The target was the UPF0738 protein BkAM31D_17295 from Bacillaceae, possibly a single domain of it. Its binding site lay across a set of beta strands and the neighbouring loops and helical segments, a surface with both hydrophobic and charged side chains.

Target sequence: MKKLMVNKMTEEQDFLKAHLNEEINLELANSLKAGSRMLVDSDGLAFIYILENDTAFYYVTFEQSTWPYLKKLLVTNKSLILDLGNEKSIELTSMFEELTFLTENIDGNSNYGEVMEKAVKEVFN

The binder was a nanobody (VHH) of 118 residues, starting from: EVQLVESGGGLVQPGGSLTLSCAASGSIPPIGIMAWYRQAPGKKRELVAGIVGDDDIRYADSVKGRFTISRDNAKNSVYLQMNSLRAEDTAVYYCAVVQFGRRIKEHWGQGTLVTVSS

This is the structural model for those sequences.
């Protein structure tokens, strides 16, 4: 329910853009702020970016299919803009720093499990 | 499976203090979210405070400076210290833990009532 799946990523001239697989309503889109924090879902092989408002946390989910674009973010240091639909968007602030920390921290770290470690190494090393 | 039990609610005077406790049974991944929510009669449930990962703490604007969230990982517990309580803080307070997987798993306690009344 609070999970926002990234369906597609594109590269623009000055930024990367992420598109959700479902439309969110305008009231929700207007309330969201970038949380500037990422987490790992090792069972789902996903990186999670936190959005928040006064009522909840929301989980922008970057599954393996998006990781080549996340690698591109690390290589280019471009901003990442999340398209919320209805002409609303939000910059996912601190994405470079958070993703750098997570990809480096996963290497050799048993808390993430062998499957996640290997998957991250394949794309980000 | 994670089960959450809140305690520490009750009746308190305006300006008073309470500490809410939430004990979790089971294993909570260190990369999860632990949070307190509240719901007043006739209103939507709202986030009060949360801990993202190990040490990234967030507060609703309405409680900043008055409430403090903390956790004790050895006891699998999260706490909410509530100071300078006001009538608008009257609500059922819920502890929540978010565990990540293919589907986000949210675990909720039964709630504990806090009533601020003179």
């Amino acid at each position: 329910m609070k999970k926002l799946m990234v369906n597609k990523m594109t590269e623009e001239q000055d930024f990367l853009k992420a598109h959700l697989n479902e439309e969110i309503n305008l009231e929700l889109a207007n309330s969201l702020k970038a949380g500037s924090r990422m987490l790992v879902d090792s069972d789902g092989l996903a990186f999670i970016y936190i959005l928040e408002n006064d009522t909840a946390f929301y989980y922008v989910t970057f599954e393996q299919s998006t990781w080549p674009y996340l690698k591109k973010l690390l290589v280019t240091n471009k901003s990442l803009i999340l398209d919320l639909g209805n002409e609303k968007s939000i910059e996912l602030t601190s994405m470079f720093e958070e993703l750098t920390f997570l990809t480096e921290n996963i290497d050799g770290n048993s808390n993430y499990g062998e499957v996640m470690e290997k998957a991250v190494k394949e794309v980000f090393n | 499976e994670v089960q959450l039990v809140e305690s520490g609610g009750g009746l308190v005077q305006p300006g008073g203090s309470l500490t809410l406790s939430c004990a979790a049974s089971g294993s909570i991944p260190p990369i999860g979210i632990m949070a307190w929510y509240r719901q007043a009669p006739g209103k939507k449930r709202e986030l009060v405070a949360g801990i993202v990962g190990d040490d990234d703490i967030r507060y609703a604007d309405s409680v900043k400076g008055r409430f403090t969230i903390s956790r004790d990982n050895a006891k699998n517990s999260v706490y909410l210290q509530m100071n300078s309580l006001r009538a608008e803080d009257t609500a059922v307070y819920y502890c929540a833990v978010v565990q990540f997987g293919r589907r986000i798993k949210e675990h909720w306690g039964q709630g504990t009532l806090v009533t601020v009344s003179s």

All structures and changes in binding described here were computed, not measured. Numbering runs sequentially along each chain, without an antibody scheme. Each round mutated the best design so far, called the incumbent, and was judged against it.

Round 1 tried F100->W in CDR3, and versus the incumbent it was predicted to bind far worse. The phenylalanine had rested against target L39, D41 and I48, whereas the tryptophan variant could not be placed reliably on the target. Both side chains are aromatic, so the larger size or different shape of the indole was the likely problem. F100 stayed.

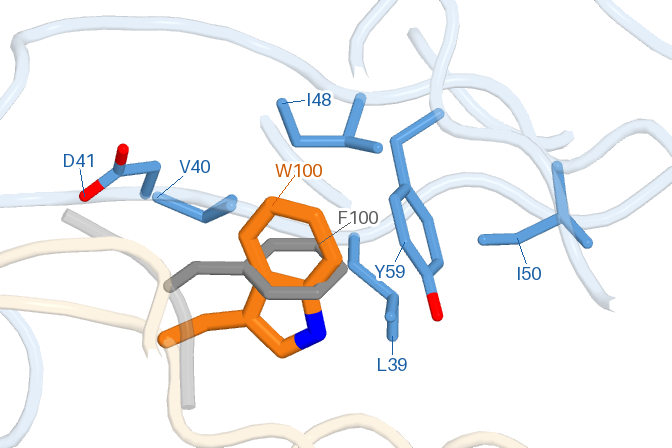
F100->W is overlaid on the incumbent's pose, with the old side chain gray, the new one orange, and target residues including L39, D41 and I48 blue. Only one of the repeated predictions is pictured each time, with dashes for its possible hydrogen bonds; only those that persist from model to model count as bonds in the text.

Round 2 paired V98->T with G101->I in CDR3, and the computed binding was essentially unaltered. T98 kept the valine's packing against target Y59 and added a hydrogen bond to it. I101 lost the glycine's backbone hydrogen bond to target D41 and only grazed D41 and D43. A gain may have offset a loss, or neither mutation mattered much. Neither was kept.

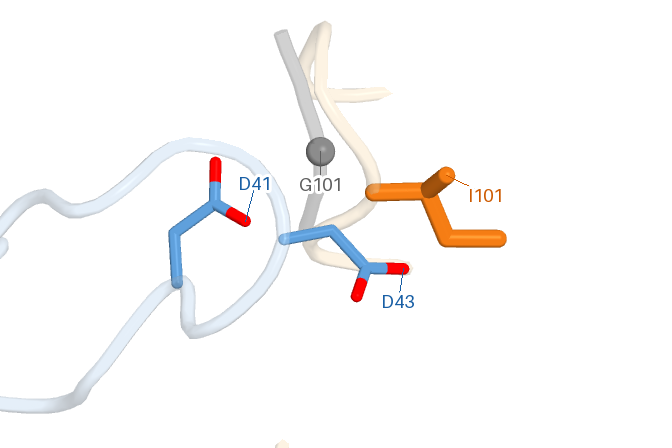
G101->I is shown beside target D41 and D43.

In round 3, for the G101->E variant, predicted affinity fell relative to the incumbent. The glycine backbone had bonded to target D41, and no trustworthy complex emerged with glutamate. A carboxylate next to target D41 and D43 would plausibly be repelled. The mutation was dropped.

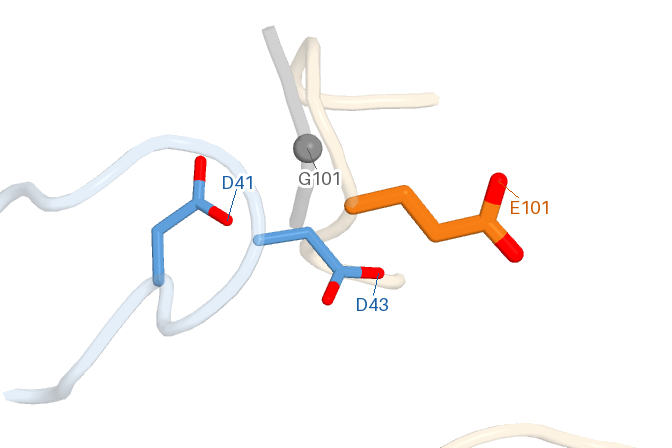
G101->E is shown with target D41 and D43.

Round 4, G101->H, brought no real departure from the incumbent in predicted affinity. The backbone hydrogen bond moved from target D41 to S42, and binder F100 picked up a contact with target I50. Position 101 could evidently accommodate a large side chain, but the rearrangement offered no net benefit, and glycine remained.

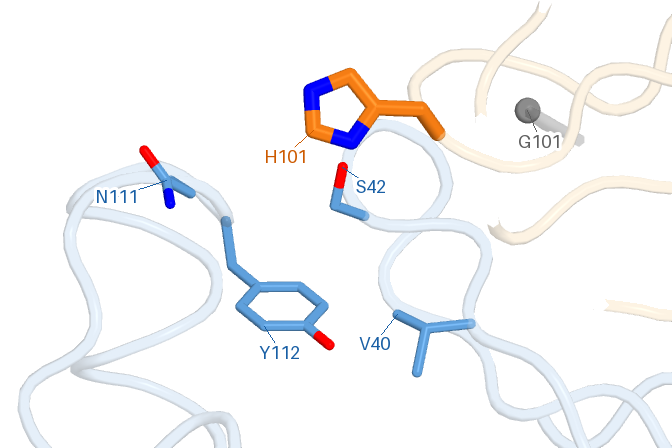
G101->H is shown near target V40, S42, N111 and Y112, with the old binder overlaid on the new pose.

Round 5 made R102->D in CDR3, which was modelled to bind worse than the incumbent. The arginine had only brushed target D41 and G44, yet the aspartate variant had no dependable placement. Charges act beyond direct contact, so turning a positive residue negative near this acidic stretch may explain the decline. R102 was retained.

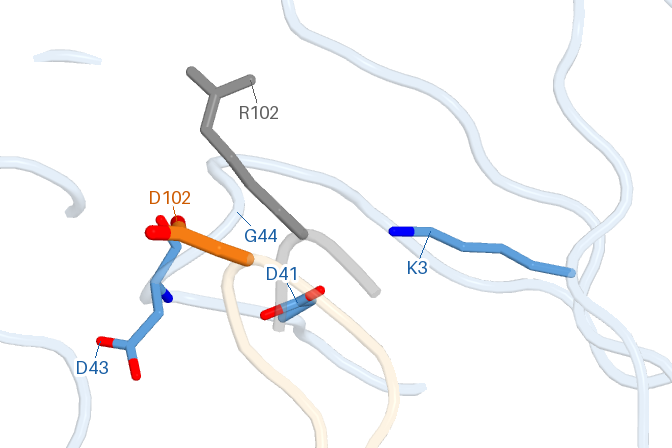
R102->D is shown among target K3, D41, D43 and G44.

Round 6 combined I33->W in CDR1 with R58->H in CDR2, and the computation gave much weaker binding. I33 had sat on the hydrophobic patch of target L39, F57 and Y59. R58 had formed a salt bridge with target E52, bonded to the backbone of G35, and leaned on G35 and F57. The variant's binding geometry was uncertain. Tryptophan may have crowded the patch, and histidine lacks arginine's reach and steady charge, but their effects could not be separated. Both were discarded.

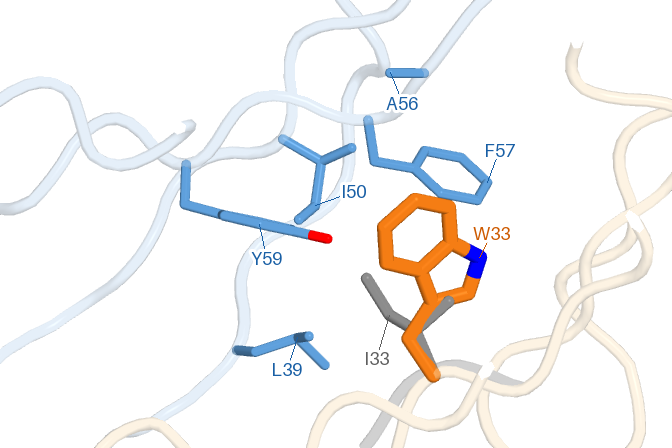
I33->W is overlaid on the incumbent's pose near target L39, I50, F57 and Y59.

In round 7, with V52->I in CDR2 and E106->N in CDR3, expected affinity fell sharply. Binder V52 had nestled against target R37, L39 and F57, while binder E106 had lain against target K2 in a salt bridge. No reliable complex was obtained. An extra methyl group might not have fitted at 52, and a neutral amide at 106 cannot form a salt bridge; either could have been responsible. The incumbent stood.

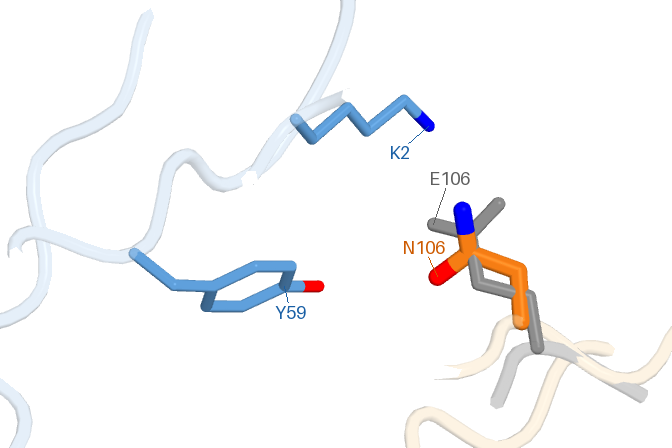
E106->N is overlaid on the incumbent's pose beside target K2 and Y59.

Round 8, R102->E, registered a predicted decline from the incumbent. Arginine's light contact with target D41 and G44 gave way to a model too uncertain to read. Glutamate fared as the shorter aspartate had, which pointed to charge more than side-chain length. Arginine again stayed.

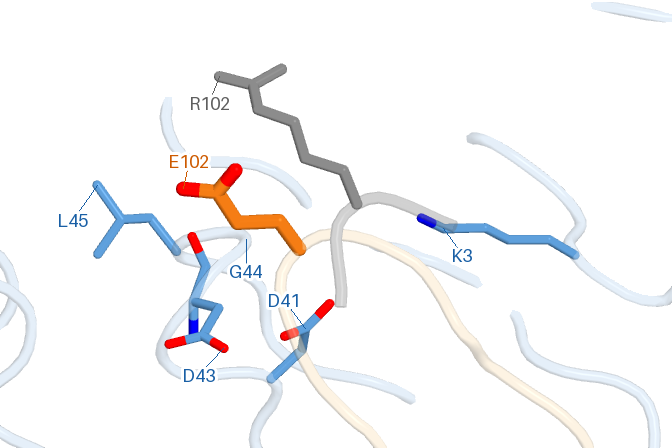
R102->E is overlaid on the incumbent's pose near target K3, D41, D43 and G44.

Round 9 tested R58->S, which was predicted to bind far worse than the incumbent. The arginine had engaged target G35, E52 and F57, and the serine variant found no convincing placement. Serine is uncharged and probably too short to reach those partners. As a single mutation, it showed that replacing R58 could by itself cause a large predicted loss. It was rejected.

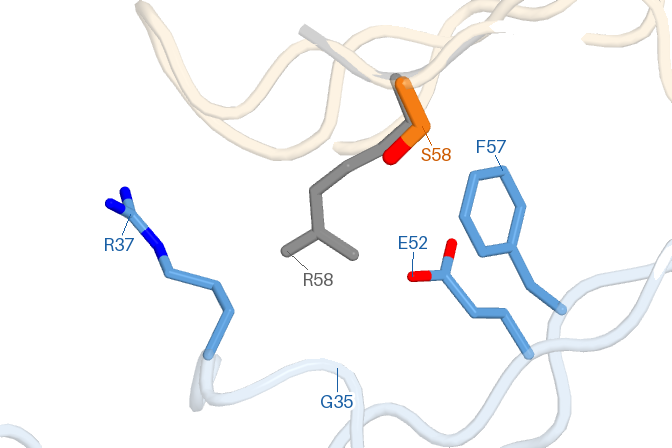
R58->S is overlaid on the incumbent's pose with target G35, R37, E52 and F57.

Round 10 introduced V52->T and D56->T in CDR2, for which much weaker binding was computed. Binder V52 had packed against target R37, L39 and F57, and binder D56 had just reached R37. The new contacts could not be assigned with confidence. Threonine resembles valine in shape but would bring a hydroxyl to a largely nonpolar contact, and at 56 it removed a negative charge near the target arginine. Either may have hurt, and neither was kept.

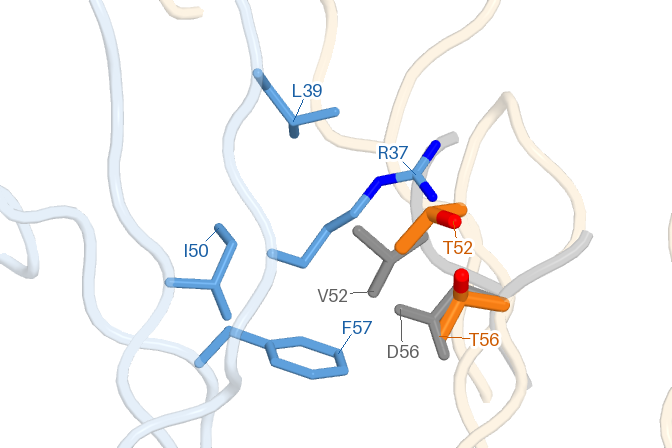
V52->T and D56->T are overlaid on the incumbent's pose near target R37, L39, I50 and F57.

In round 11, for the variant carrying I33->R and V52->L, modelled affinity dropped steeply. Both original side chains had touched target L39 and F57, and the variant yielded no credible complex. Arginine would put a charge on that hydrophobic surface, while leucine is larger than valine and branches differently. The pair left the cause unresolved, and the starting design remained the incumbent.

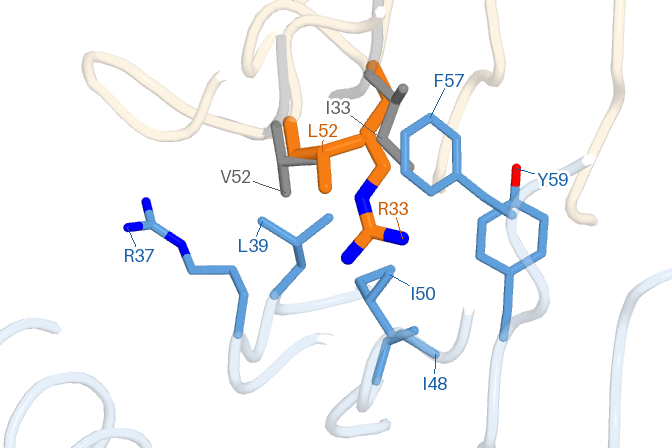
I33->R and V52->L are overlaid on the incumbent's pose near target R37, L39, F57 and Y59.

Round 12, G101->S with E106->S, showed a large predicted decline from the incumbent. The original residues had supplied the backbone hydrogen bond to target D41 and the salt bridge to target K2, and the variant's position on the target was unclear. Since 101 had tolerated bulkier residues, losing E106 seemed the likelier cause, though it was not isolated. Both mutations were set aside.

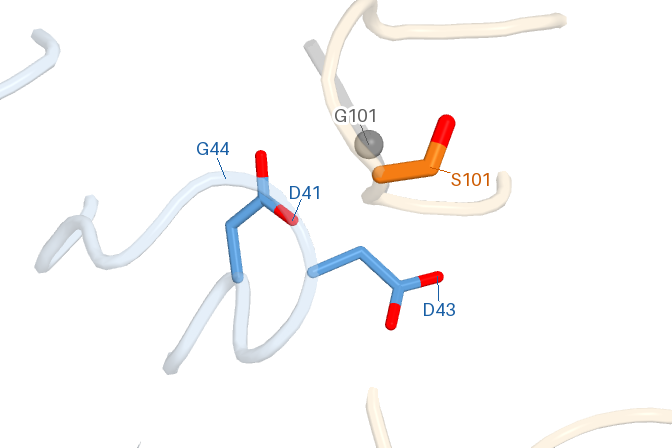
G101->S is shown beside target D41, D43 and G44.

Round 13 joined I33->L with G101->P, and versus the incumbent the pair was predicted to bind better. L33 kept target F57 but lost L39 and Y59. P101 traded the hydrogen bond to target D41 for backbone hydrogen bonding with S42, and settled against Y112.

Elsewhere, binder D56 gained packing on target R37, and binder I104 on target M1 and D41. Binder R58, V98 and F100 lost their contacts with target F57, Y59 and I48, respectively. Proline restricts the backbone and its ring sits well against aromatic side chains, so it was the more plausible contributor, although it was never tested alone. Both mutations entered the new incumbent.

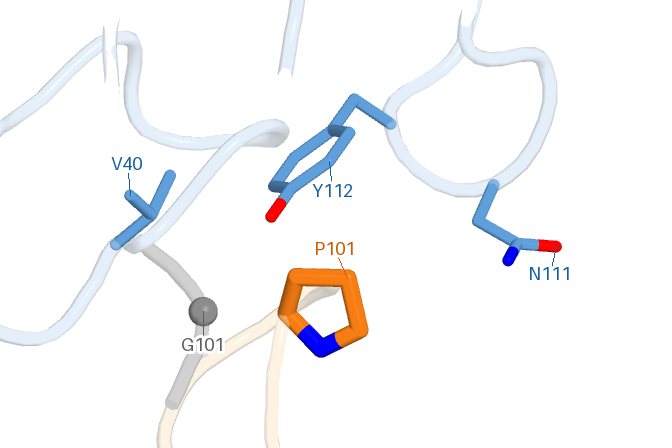
G101->P is shown with target V40, N111 and Y112, with the old binder overlaid on the new pose.

Round 14 made P30->G and L33->I in CDR1, and the computed result was tighter binding. The restored isoleucine again spanned target L39, F57 and Y59, where leucine had reached only F57. Binder R102 gained a backbone-to-backbone hydrogen bond with target S42, and binder I104 met target I48, while binder F100 lost a contact with target V40.

Neither proline nor glycine at 30 held a lasting contact with the target. The fuller packing suggested that isoleucine's shape suited the patch, but added loop flexibility from glycine could also have helped. This variant became the incumbent, with P101 still in place.

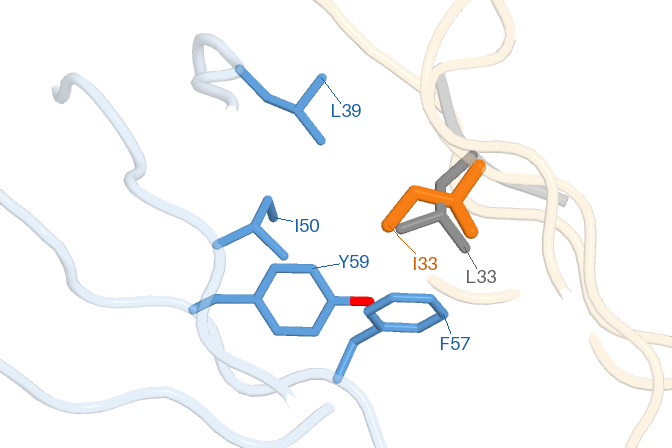
L33->I is shown against target L39, I50, F57 and Y59.

In round 15, with K105->M and E106->F in CDR3, predicted affinity fell far below the incumbent's. K105 had only skimmed target M1. E106, by now, lay against target M1 and formed a hydrogen bond with Y59. The variant could not be positioned with any certainty. A phenylalanine side chain cannot make that bond, which fitted the earlier hints that glutamate mattered here, although 106 had always changed alongside another position. The pair was dropped.

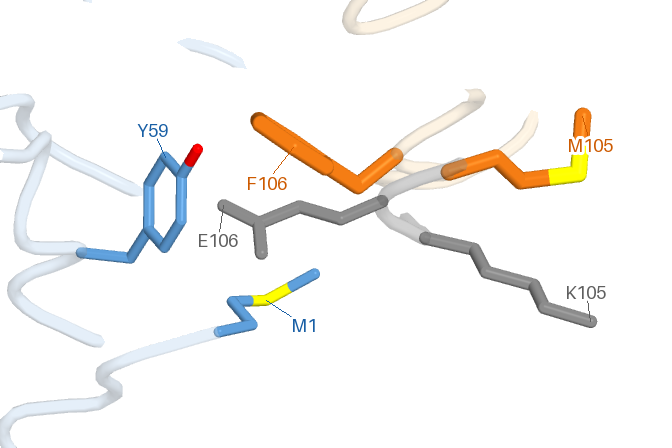
E106->F and K105->M are shown near target M1 and Y59.

Round 16, R103->G in CDR3, gave a predicted improvement over the incumbent. The arginine had made only glancing contact with target D41 and D43, whereas the glycine backbone formed a hydrogen bond to D43. Binder F100 gained packing against target M1, V40 and Y59. In exchange, binder P101 and R102 each gave up a hydrogen bond with target S42, though P101 stayed bonded to its backbone, and binder I104 left target L39.

Glycine permits backbone angles that other residues disfavor, which may have let the loop seat F100 more fully. That apparently outweighed removing a positive charge near the target's aspartates. The mutation was carried forward.

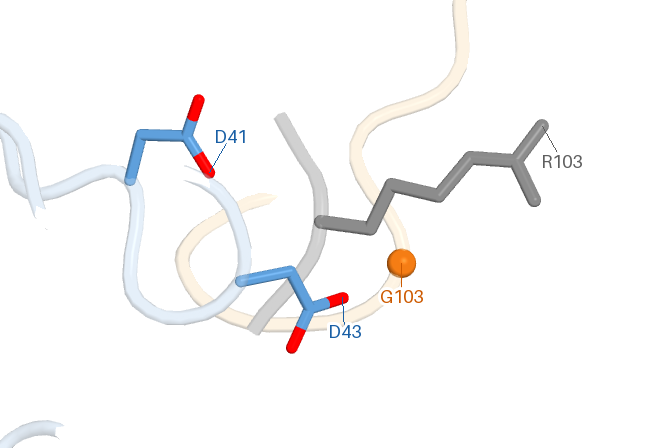
R103->G is shown beside target D41 and D43.

The best design overall was the round 16 variant, which differed from the start by P30->G, G101->P and R103->G. It was predicted to bind far better than the starting nanobody, and its interface was modelled with confidence.

Final sequence: EVQLVESGGGLVQPGGSLTLSCAASGSIPGIGIMAWYRQAPGKKRELVAGIVGDDDIRYADSVKGRFTISRDNAKNSVYLQMNSLRAEDTAVYYCAVVQFPRGIKEHWGQGTLVTVSS

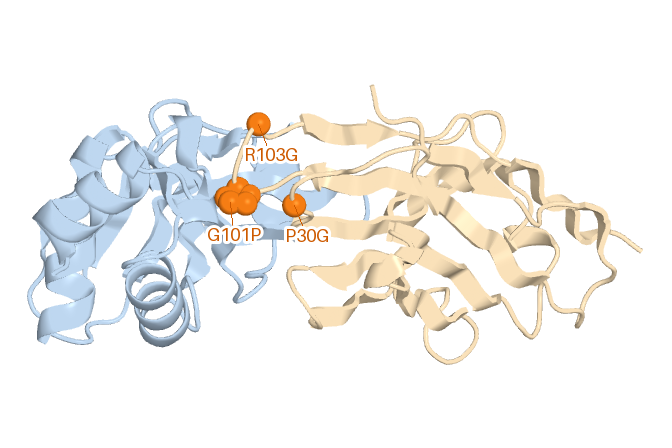
The whole final complex is shown with the target pale blue, the binder pale orange, and the side chains that differ from the start as orange spheres.

Taken together, the predictions favored closely fitted hydrophobic side chains over the target's strands. Binder I33 covered target L39, F57 and Y59, binder V52 met target R37 and F57, and binder F100 lay against target M1, L39, V40 and Y59. The binder's framework residue L47, never varied, added a backbone hydrogen bond with target D54 and packing on T55 and F57.

Around that core, the favored design offered complementary charges: binder R58 paired with target E52, binder D55 and D56 with target R37, and binder R102 with target D43. In CDR3 it had a proline at 101 against target V40 and Y112, a glycine at 103 whose backbone reached target D43, and V98, I104 and E106 gathered around target M1.

Single mutations argued against enlarging F100 to tryptophan, shortening R58 to serine, or placing an acidic residue at 101 or 102. Paired mutations, which were less conclusive, argued against bulky or charged residues at 33 and against replacing V52 or E106. The predictions thus favored preserving the hydrophobic fit and the charge pairs while adjusting the CDR3 backbone beside target D41, S42 and D43.